# Mutating a nanobody against translation initiation factor IF-1

A glutamine on a strand, its polar amide set beside a patch of leucines and isoleucines, marks this site on translation initiation factor IF-1 from Mycoplasmopsis synoviae.

Target sequence: MAKDAIKLRAKVLEAYSMDDYLVELENKQQIKAKISGKMRVNRIRILPGDLVDVELSSYDLTKGRITYRHK

Starting nanobody: EVQLVESGGGLVQPGGSLRLSCAASGFTSDNYIDSWVRQAPGKGLEWVATIFSQDGKIYYVDSVKGRFTISRDNAKKSLYLQMNSLRAEDTAVYYCARYDSSYDRRNKRPFGPHRGQGTLVTVSS

This is the structural model for those sequences.
């Protein structure tokens, strides 16, 4: 658990780039999310329709960070 | 223009209570994520609590669970933080923040969050 983050489940709606995505939270709210550095280094592929975990950080409330892709 | 204005801060003794208010104006969407964050002197921002507009789900940082309550009044367009059993470590400037899912095409802005200027809470005997 990150000390200052809310962990949320989301579905990927769009990829803006390799790193930036539009995701839909369980409550239908949409946010921008950026792939985590760990996932980028591991070359995790994110596609529309994928279920992901997203963190909202107290340091950067402007966007979420994708930390895990569910099968 | 969107605006968030916090109020309700002040000096209170340990064990006391305060209720913070955040008035929101200029937002056109009912699809948002509202939070309270705080910054103790010389420290970074710490997330405190969040409420989601669509389903009303609420999340708290562990250190305030059972003592703080976040709530919202849609008719008054206001967000609240009821703070009970206050402790010295709760001393901070408290900010409300709104993560708005709407896109403001006139200003070409992405999603939020928007943040107010803060209200000071001092807990001291």

Every structure and effect on binding here is a prediction model's presumably reasonable guess, not a measurement. Numbering is sequential along each chain, not by an antibody scheme.

At the outset, binder Asn31 hydrogen-bonds to that glutamine, target Gln29. Binder Trp47, Thr50, Phe52 and Tyr59 together cover target Ile6, Leu8 and Leu25, and binder Lys57 pairs with target Glu26. Each step mutates the best design so far, called the reference.

Step 1. According to the structural model, F52M with F111L leaves binding about the same. Binder Phe52 in CDR2 rests on target Leu8 and Leu25, while binder Phe111 in CDR3 has no steady partner. Both positions stay hydrophobic, but the mutant's placement is uncertain. The reference stands.

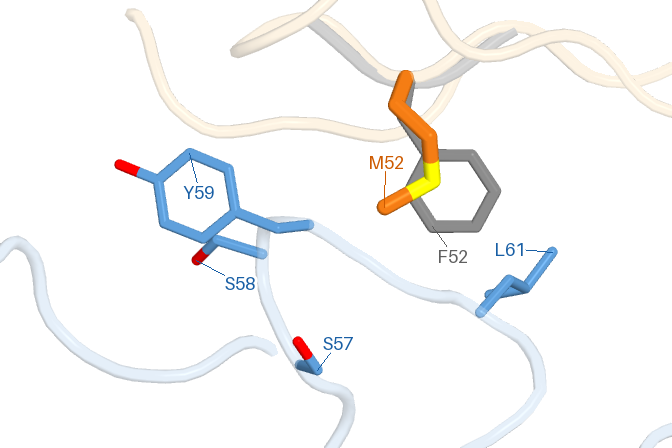
F52M near target Ser57, Ser58, Tyr59 and Leu61 (blue), with the old binder overlaid on the new pose, the old side chain gray and the new orange. The close-ups each come from a single predicted structure, whose polar contacts are dashed; the discussion ignores those that don't recur across predictions.

Step 2. The binder with N31Y and N107T is a weaker predicted hit and is dropped. In CDR1, tyrosine replaces the amide that hydrogen-bonds to target Gln29; binder Asn107 in CDR3 has no lasting contact to lose. Without a reliable pose, the cause stays open.

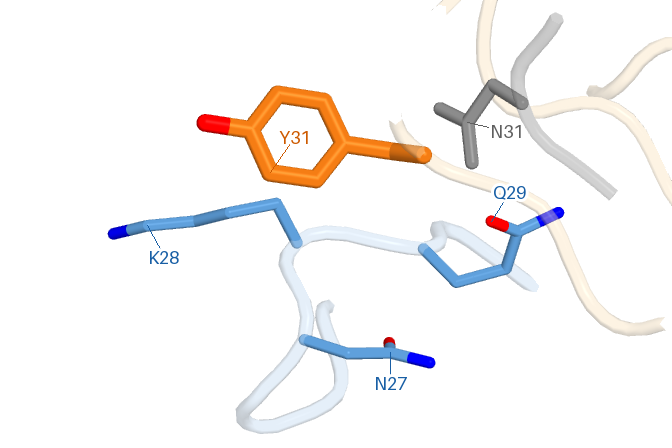
N31Y beside target Asn27, Lys28 and Gln29.

Step 3. Evaluated together, T50W and Y59E are predicted to weaken binding, and neither is kept. Both original CDR2 residues touch target Ile6, and the tyrosine also reaches target Leu8. Bulk and charge may suit this hydrophobic patch poorly, though the new contacts are unresolved.

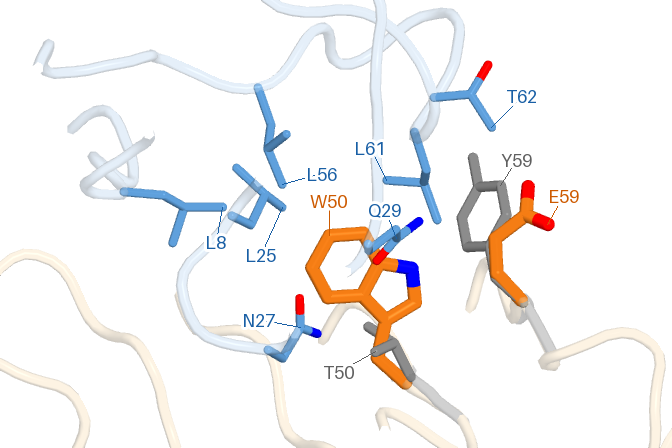
T50W and Y59E near target Leu8, Leu25 and Leu56, old binder overlaid on the new pose.

Step 4. In the model, S53Y, Y99D and P113L decrease binding and are discarded. Binder Ser53 has a backbone hydrogen bond with target Gln29. In CDR3, binder Tyr99 and Pro113 lie against target Thr62, the tyrosine also covering target Ile31. Trading that ring for a charge could be costly, but no dependable pose confirms it.

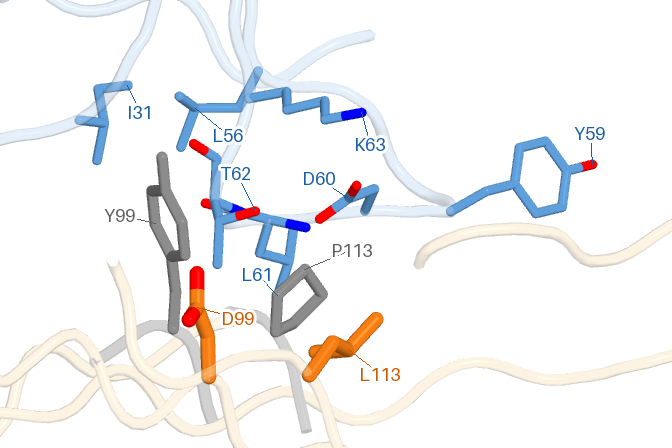
Y99D and P113L near target Ile31, Leu61 and Thr62.

Step 5. With S53Y, Q54L and D55Y, the binder is a weaker computed hit, so the reference stays. These polar CDR2 residues originally meet target Asn27 and Gln29. Greasier replacements may match those amides badly, although the model cannot place them.

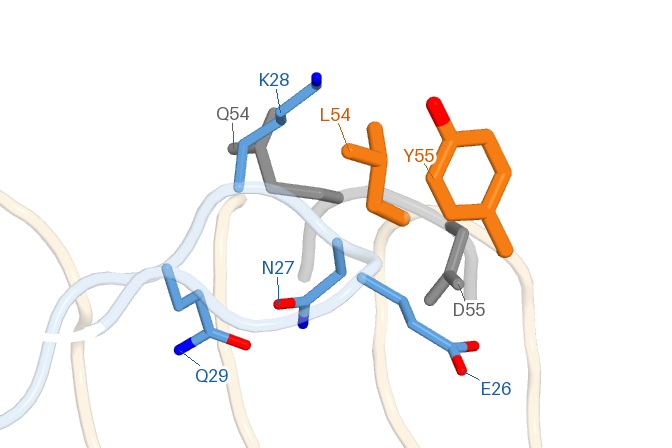
Q54L and D55Y beside target Glu26, Asn27 and Gln29.

Step 6. Evaluated with N31Y, I33M and F52M, the binder is predicted to bind more strongly and becomes the reference. Binder Tyr31 gives up the hydrogen bond to target Gln29 but lies against it and target Lys28. Binder Met52 makes lighter contact than the phenylalanine. In CDR1, where isoleucine only grazes the surface, flexible Met33 reaches target Gln29, Leu56 and Leu61. That reach may explain the gain, but no variant isolates it.

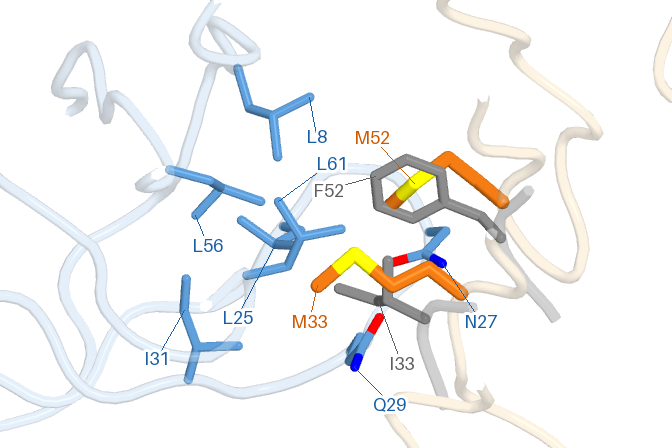
F52M and I33M among target Leu25, Gln29, Leu56 and Leu61.

Step 7. According to the model, Q54G and F111L leave binding essentially unaffected, and they are not retained. Glycine removes a glancing contact with target Asn27, and neither residue at binder position 111 steadily engages the target, so little seems to be at stake.

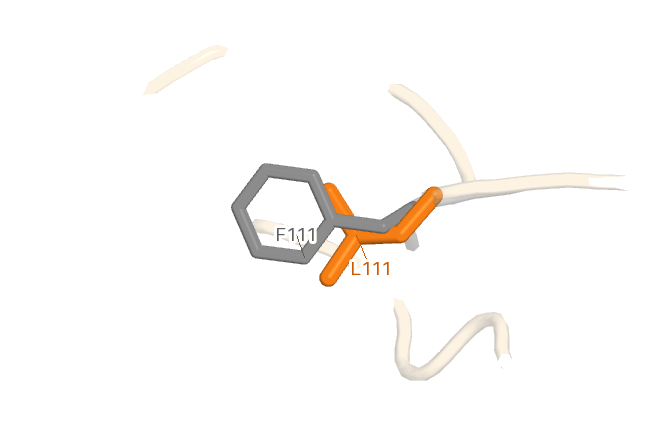
F111L, with no target residue near enough to draw.

Step 8. The binder with M33W, Q54G and F111L is a comparable predicted hit, leaving the reference in place. Binder Trp33 keeps target Gln29 and Leu56 and exchanges target Leu61 for Leu25, plausibly an even hydrophobic trade. The other two positions make little or no contact.

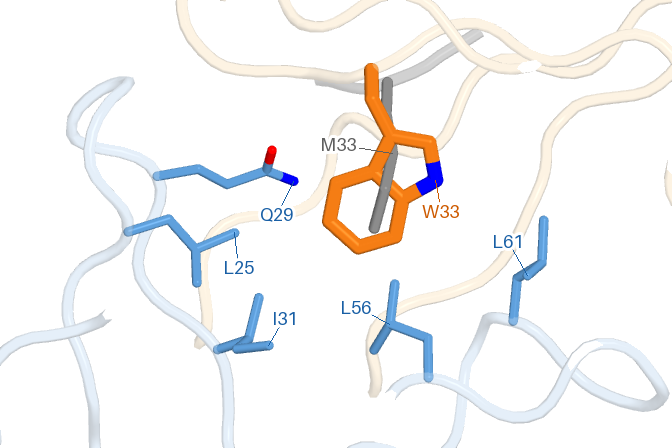
M33W among target Leu25, Gln29, Leu56 and Leu61.

Step 9. Evaluated as a set, D30E, D55T and P110A give about the same predicted binding and are not adopted. Binder Thr55 settles against target Glu26 and Asn27, while binder Ala110 loses the proline's contact with target Lys32, so the two may cancel. Binder position 30 stays unengaged.

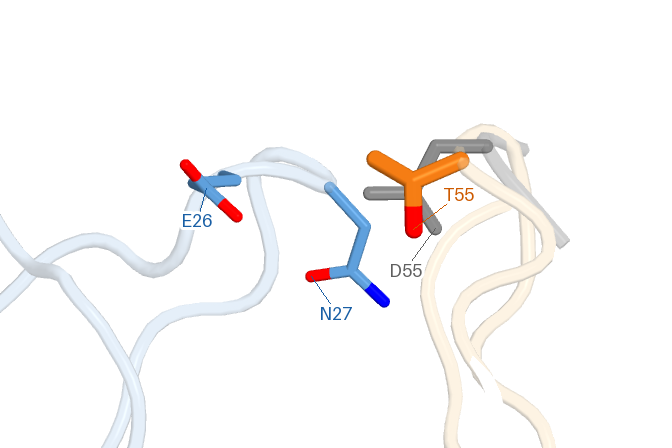
D55T beside target Glu26 and Asn27.

Step 10. As modelled, Y31N, D55G and K57Q decrease binding and are dropped. They remove the ring lying on target Lys28 and Gln29, a faint touch on target Asn27, and the charge paired with target Glu26. Ring and salt bridge are both plausible losses, but the new pose is unreliable.

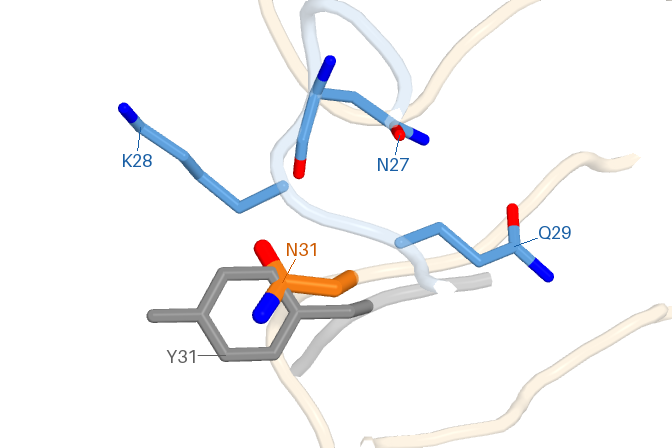
Y31N beside target Asn27, Lys28 and Gln29.

Step 11. The binder with T50Y and D100Y is a far weaker predicted hit and is rejected. Binder Thr50 sits on target Ile6, and binder Asp100 skims target Gln29. No clear pose emerges. As in step 3, a large ring at position 50 may crowd the interface, though it is never tested alone.

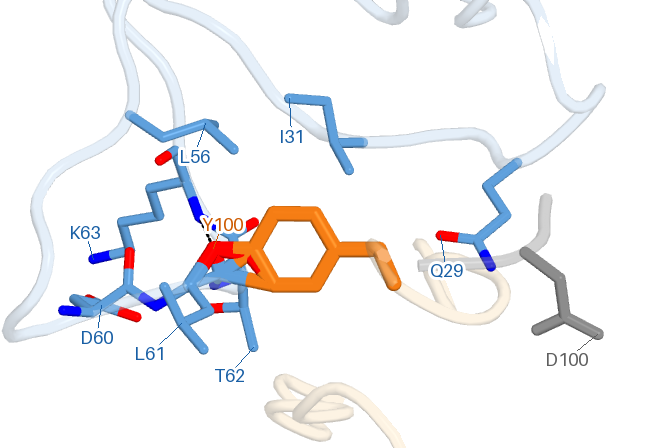
D100Y near target Gln29, Ile31 and Leu61, old binder overlaid on the new pose.

Step 12. Evaluated with M33W and G112A, the binder is expected to bind much more weakly and is set aside. Binder Met33 contacts target Gln29, Leu56 and Leu61, binder Gly112 has no steady partner, and the mutant cannot be placed reliably. Tryptophan is tolerated in step 8, so the alanine or the combination may be responsible.

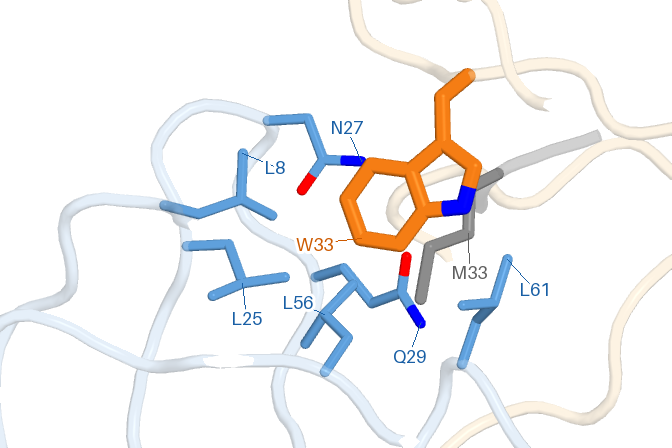
M33W near target Leu8, Leu25, Gln29 and Leu56.

Step 13. According to the model, Y32L, M52N and Y99I leave binding roughly unchanged, and the reference stays. Binder positions 32 and 52 lose their light contacts. Binder Ile99 meets target Ile6, whereas the tyrosine lies on target Leu61 and Thr62. The nanobody docks differently, so this says little about tolerance in the reference pose.

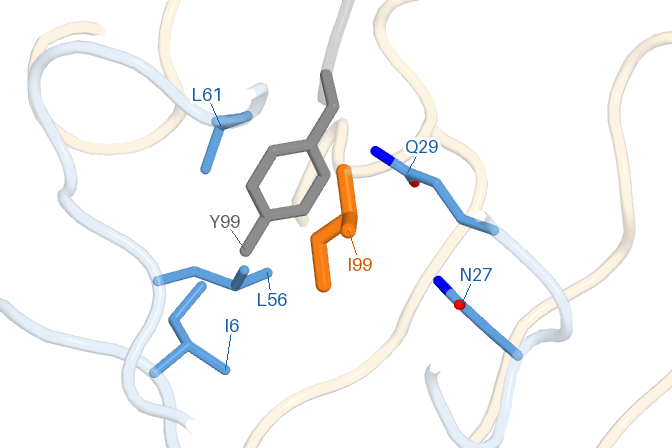
Y99I near target Ile6, Gln29 and Leu61, old binder overlaid on the new pose.

Step 14. The binder with Y99W, D100S and Y103L is a much weaker computed hit and is discarded. Of these CDR3 residues, only Tyr99 is firmly engaged, against target Leu61 and Thr62 and through a backbone hydrogen bond with target Gln29. Tryptophan may fit there poorly, but the mutant's contacts are uncertain.

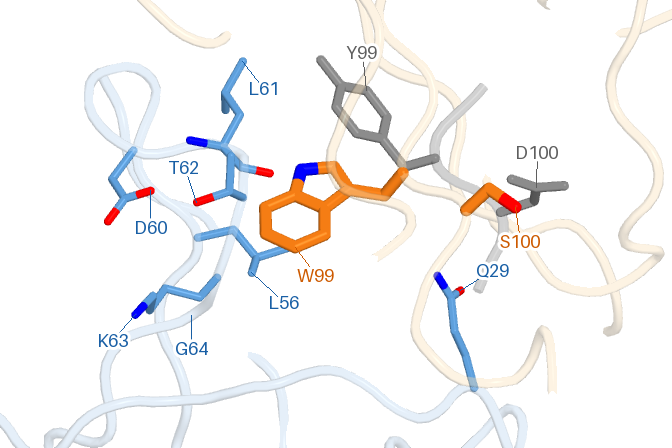
Y99W and D100S near target Gln29, Leu61 and Thr62.

Step 15. Evaluated together, N107T, P110A and F111L strengthen predicted binding and enter the reference. Binder Pro110's contact with target Lys32 disappears, and none of the new residues holds the target steadily. The contacts do not explain the gain; a change in CDR3 shape is one possibility.

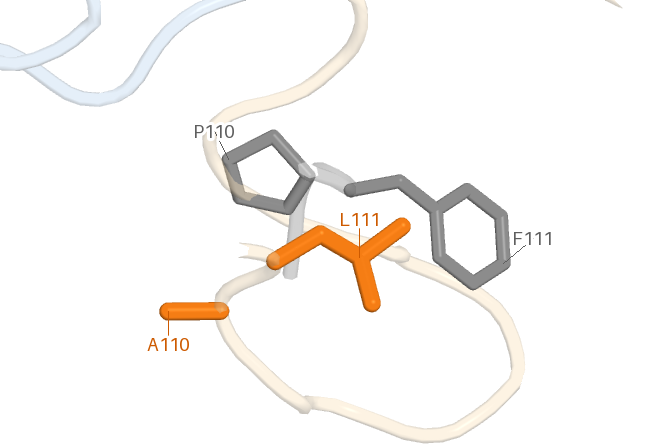
P110A and F111L, old binder overlaid on the new pose, with no target residue close enough to show.

Step 16. In the model, M33W, Q54G and R105P decrease binding and are not kept. Binder Trp33 covers more of the hydrophobic patch, adding target Leu25, Ile31 and Leu61, while binder Gly54 loses only a light touch. Binder Pro105 meets target Tyr16 but forfeits arginine's salt bridge with target Glu14 and contact with target Leu22, which may outweigh the added packing.

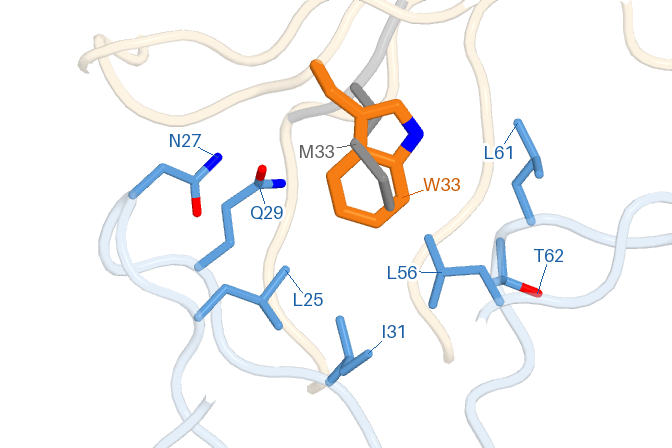
M33W among target Leu25, Ile31, Leu56 and Leu61.

Step 17. The binder with K57N and Y99S is a weaker predicted hit, so the reference holds. Binder Asn57 hydrogen-bonds to target Glu26 in place of the salt bridge. Binder Ser99 adds a hydrogen bond to target Gln29 but no longer covers target Leu61 and Thr62. The new bonds apparently do not repay the lost charge and ring.

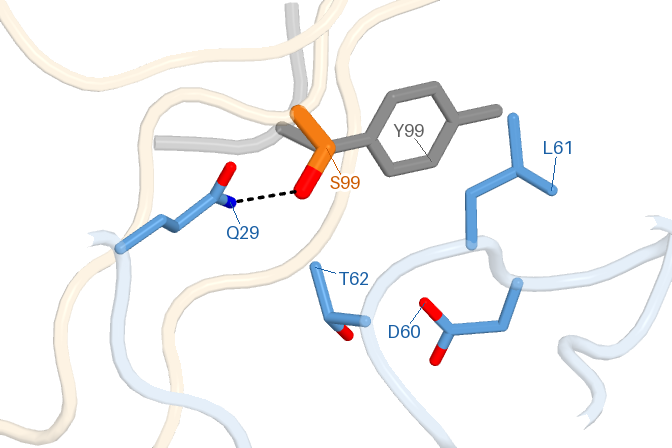
Y99S near target Gln29, Leu61 and Thr62.

Step 18. Evaluated with G112R and P113E, the binder is predicted to bind far more strongly and becomes the reference. Both new CDR3 residues merely brush target Thr62; previously only the proline makes a faint contact, with target Asp60. Elsewhere, binder Trp47 gains target Leu61 and binder Met52 gains target Leu8 and Asn27, while binder Met33 loses target Gln29. The benefit may therefore be indirect, and neither mutation can be credited alone.

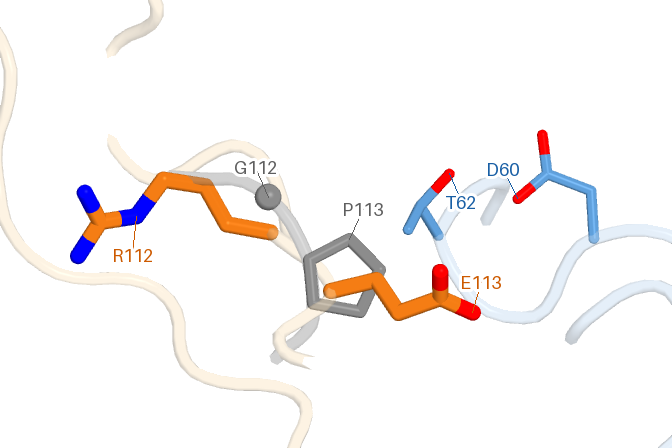
G112R and P113E near target Asp60 and Thr62.

The best design carries N31Y, I33M, F52M, N107T, P110A, F111L, G112R and P113E. It is predicted to bind far better than the start, with a confidently modelled interface.

Final sequence: EVQLVESGGGLVQPGGSLRLSCAASGFTSDYYMDSWVRQAPGKGLEWVATIMSQDGKIYYVDSVKGRFTISRDNAKKSLYLQMNSLRAEDTAVYYCARYDSSYDRRTKRALREHRGQGTLVTVSS

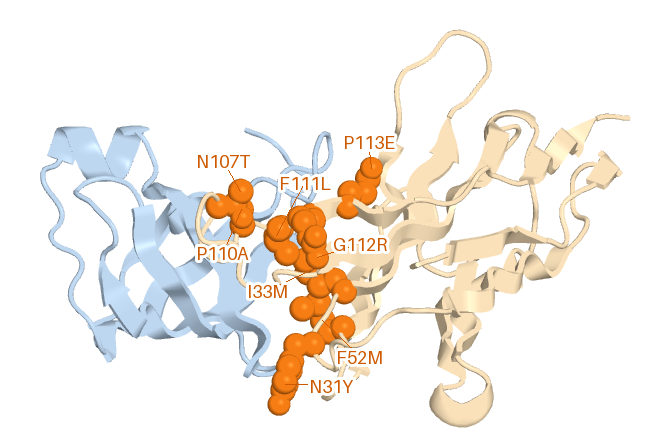
The final complex, with the target pale blue, the binder pale orange and the mutated side chains as orange spheres.

The predictions favor hydrophobic cover for the target's aliphatic patch. Binder Trp47, Thr50 and Tyr59 surround target Ile6, binder Met52 lies on target Leu8, and binder Met33 on target Leu56. They also favor tyrosines at binder position 31, against target Lys28 and Gln29, and position 99, against target Leu61 and Thr62.

Polar partners and CDR3 complete the interface. The positive binder Lys57 pairs with target Glu26, and binder Ser53 and Ser101 hydrogen-bond to target Asn27 and Gln29, respectively. Binder Lys108, Arg109 and Leu111 together extend over target Tyr16, Leu22 and Ile31, and the binder's Arg112 and Glu113 are favored as a pair despite scant contact.

The predictions disfavor designs with large rings at binder position 50, a neutral residue at 57, proline at 105, or aspartate, serine or tryptophan at 99, though each caution comes from combined mutations. Extra packing or hydrogen bonds do not improve modelled binding in the variants that also give up a salt bridge.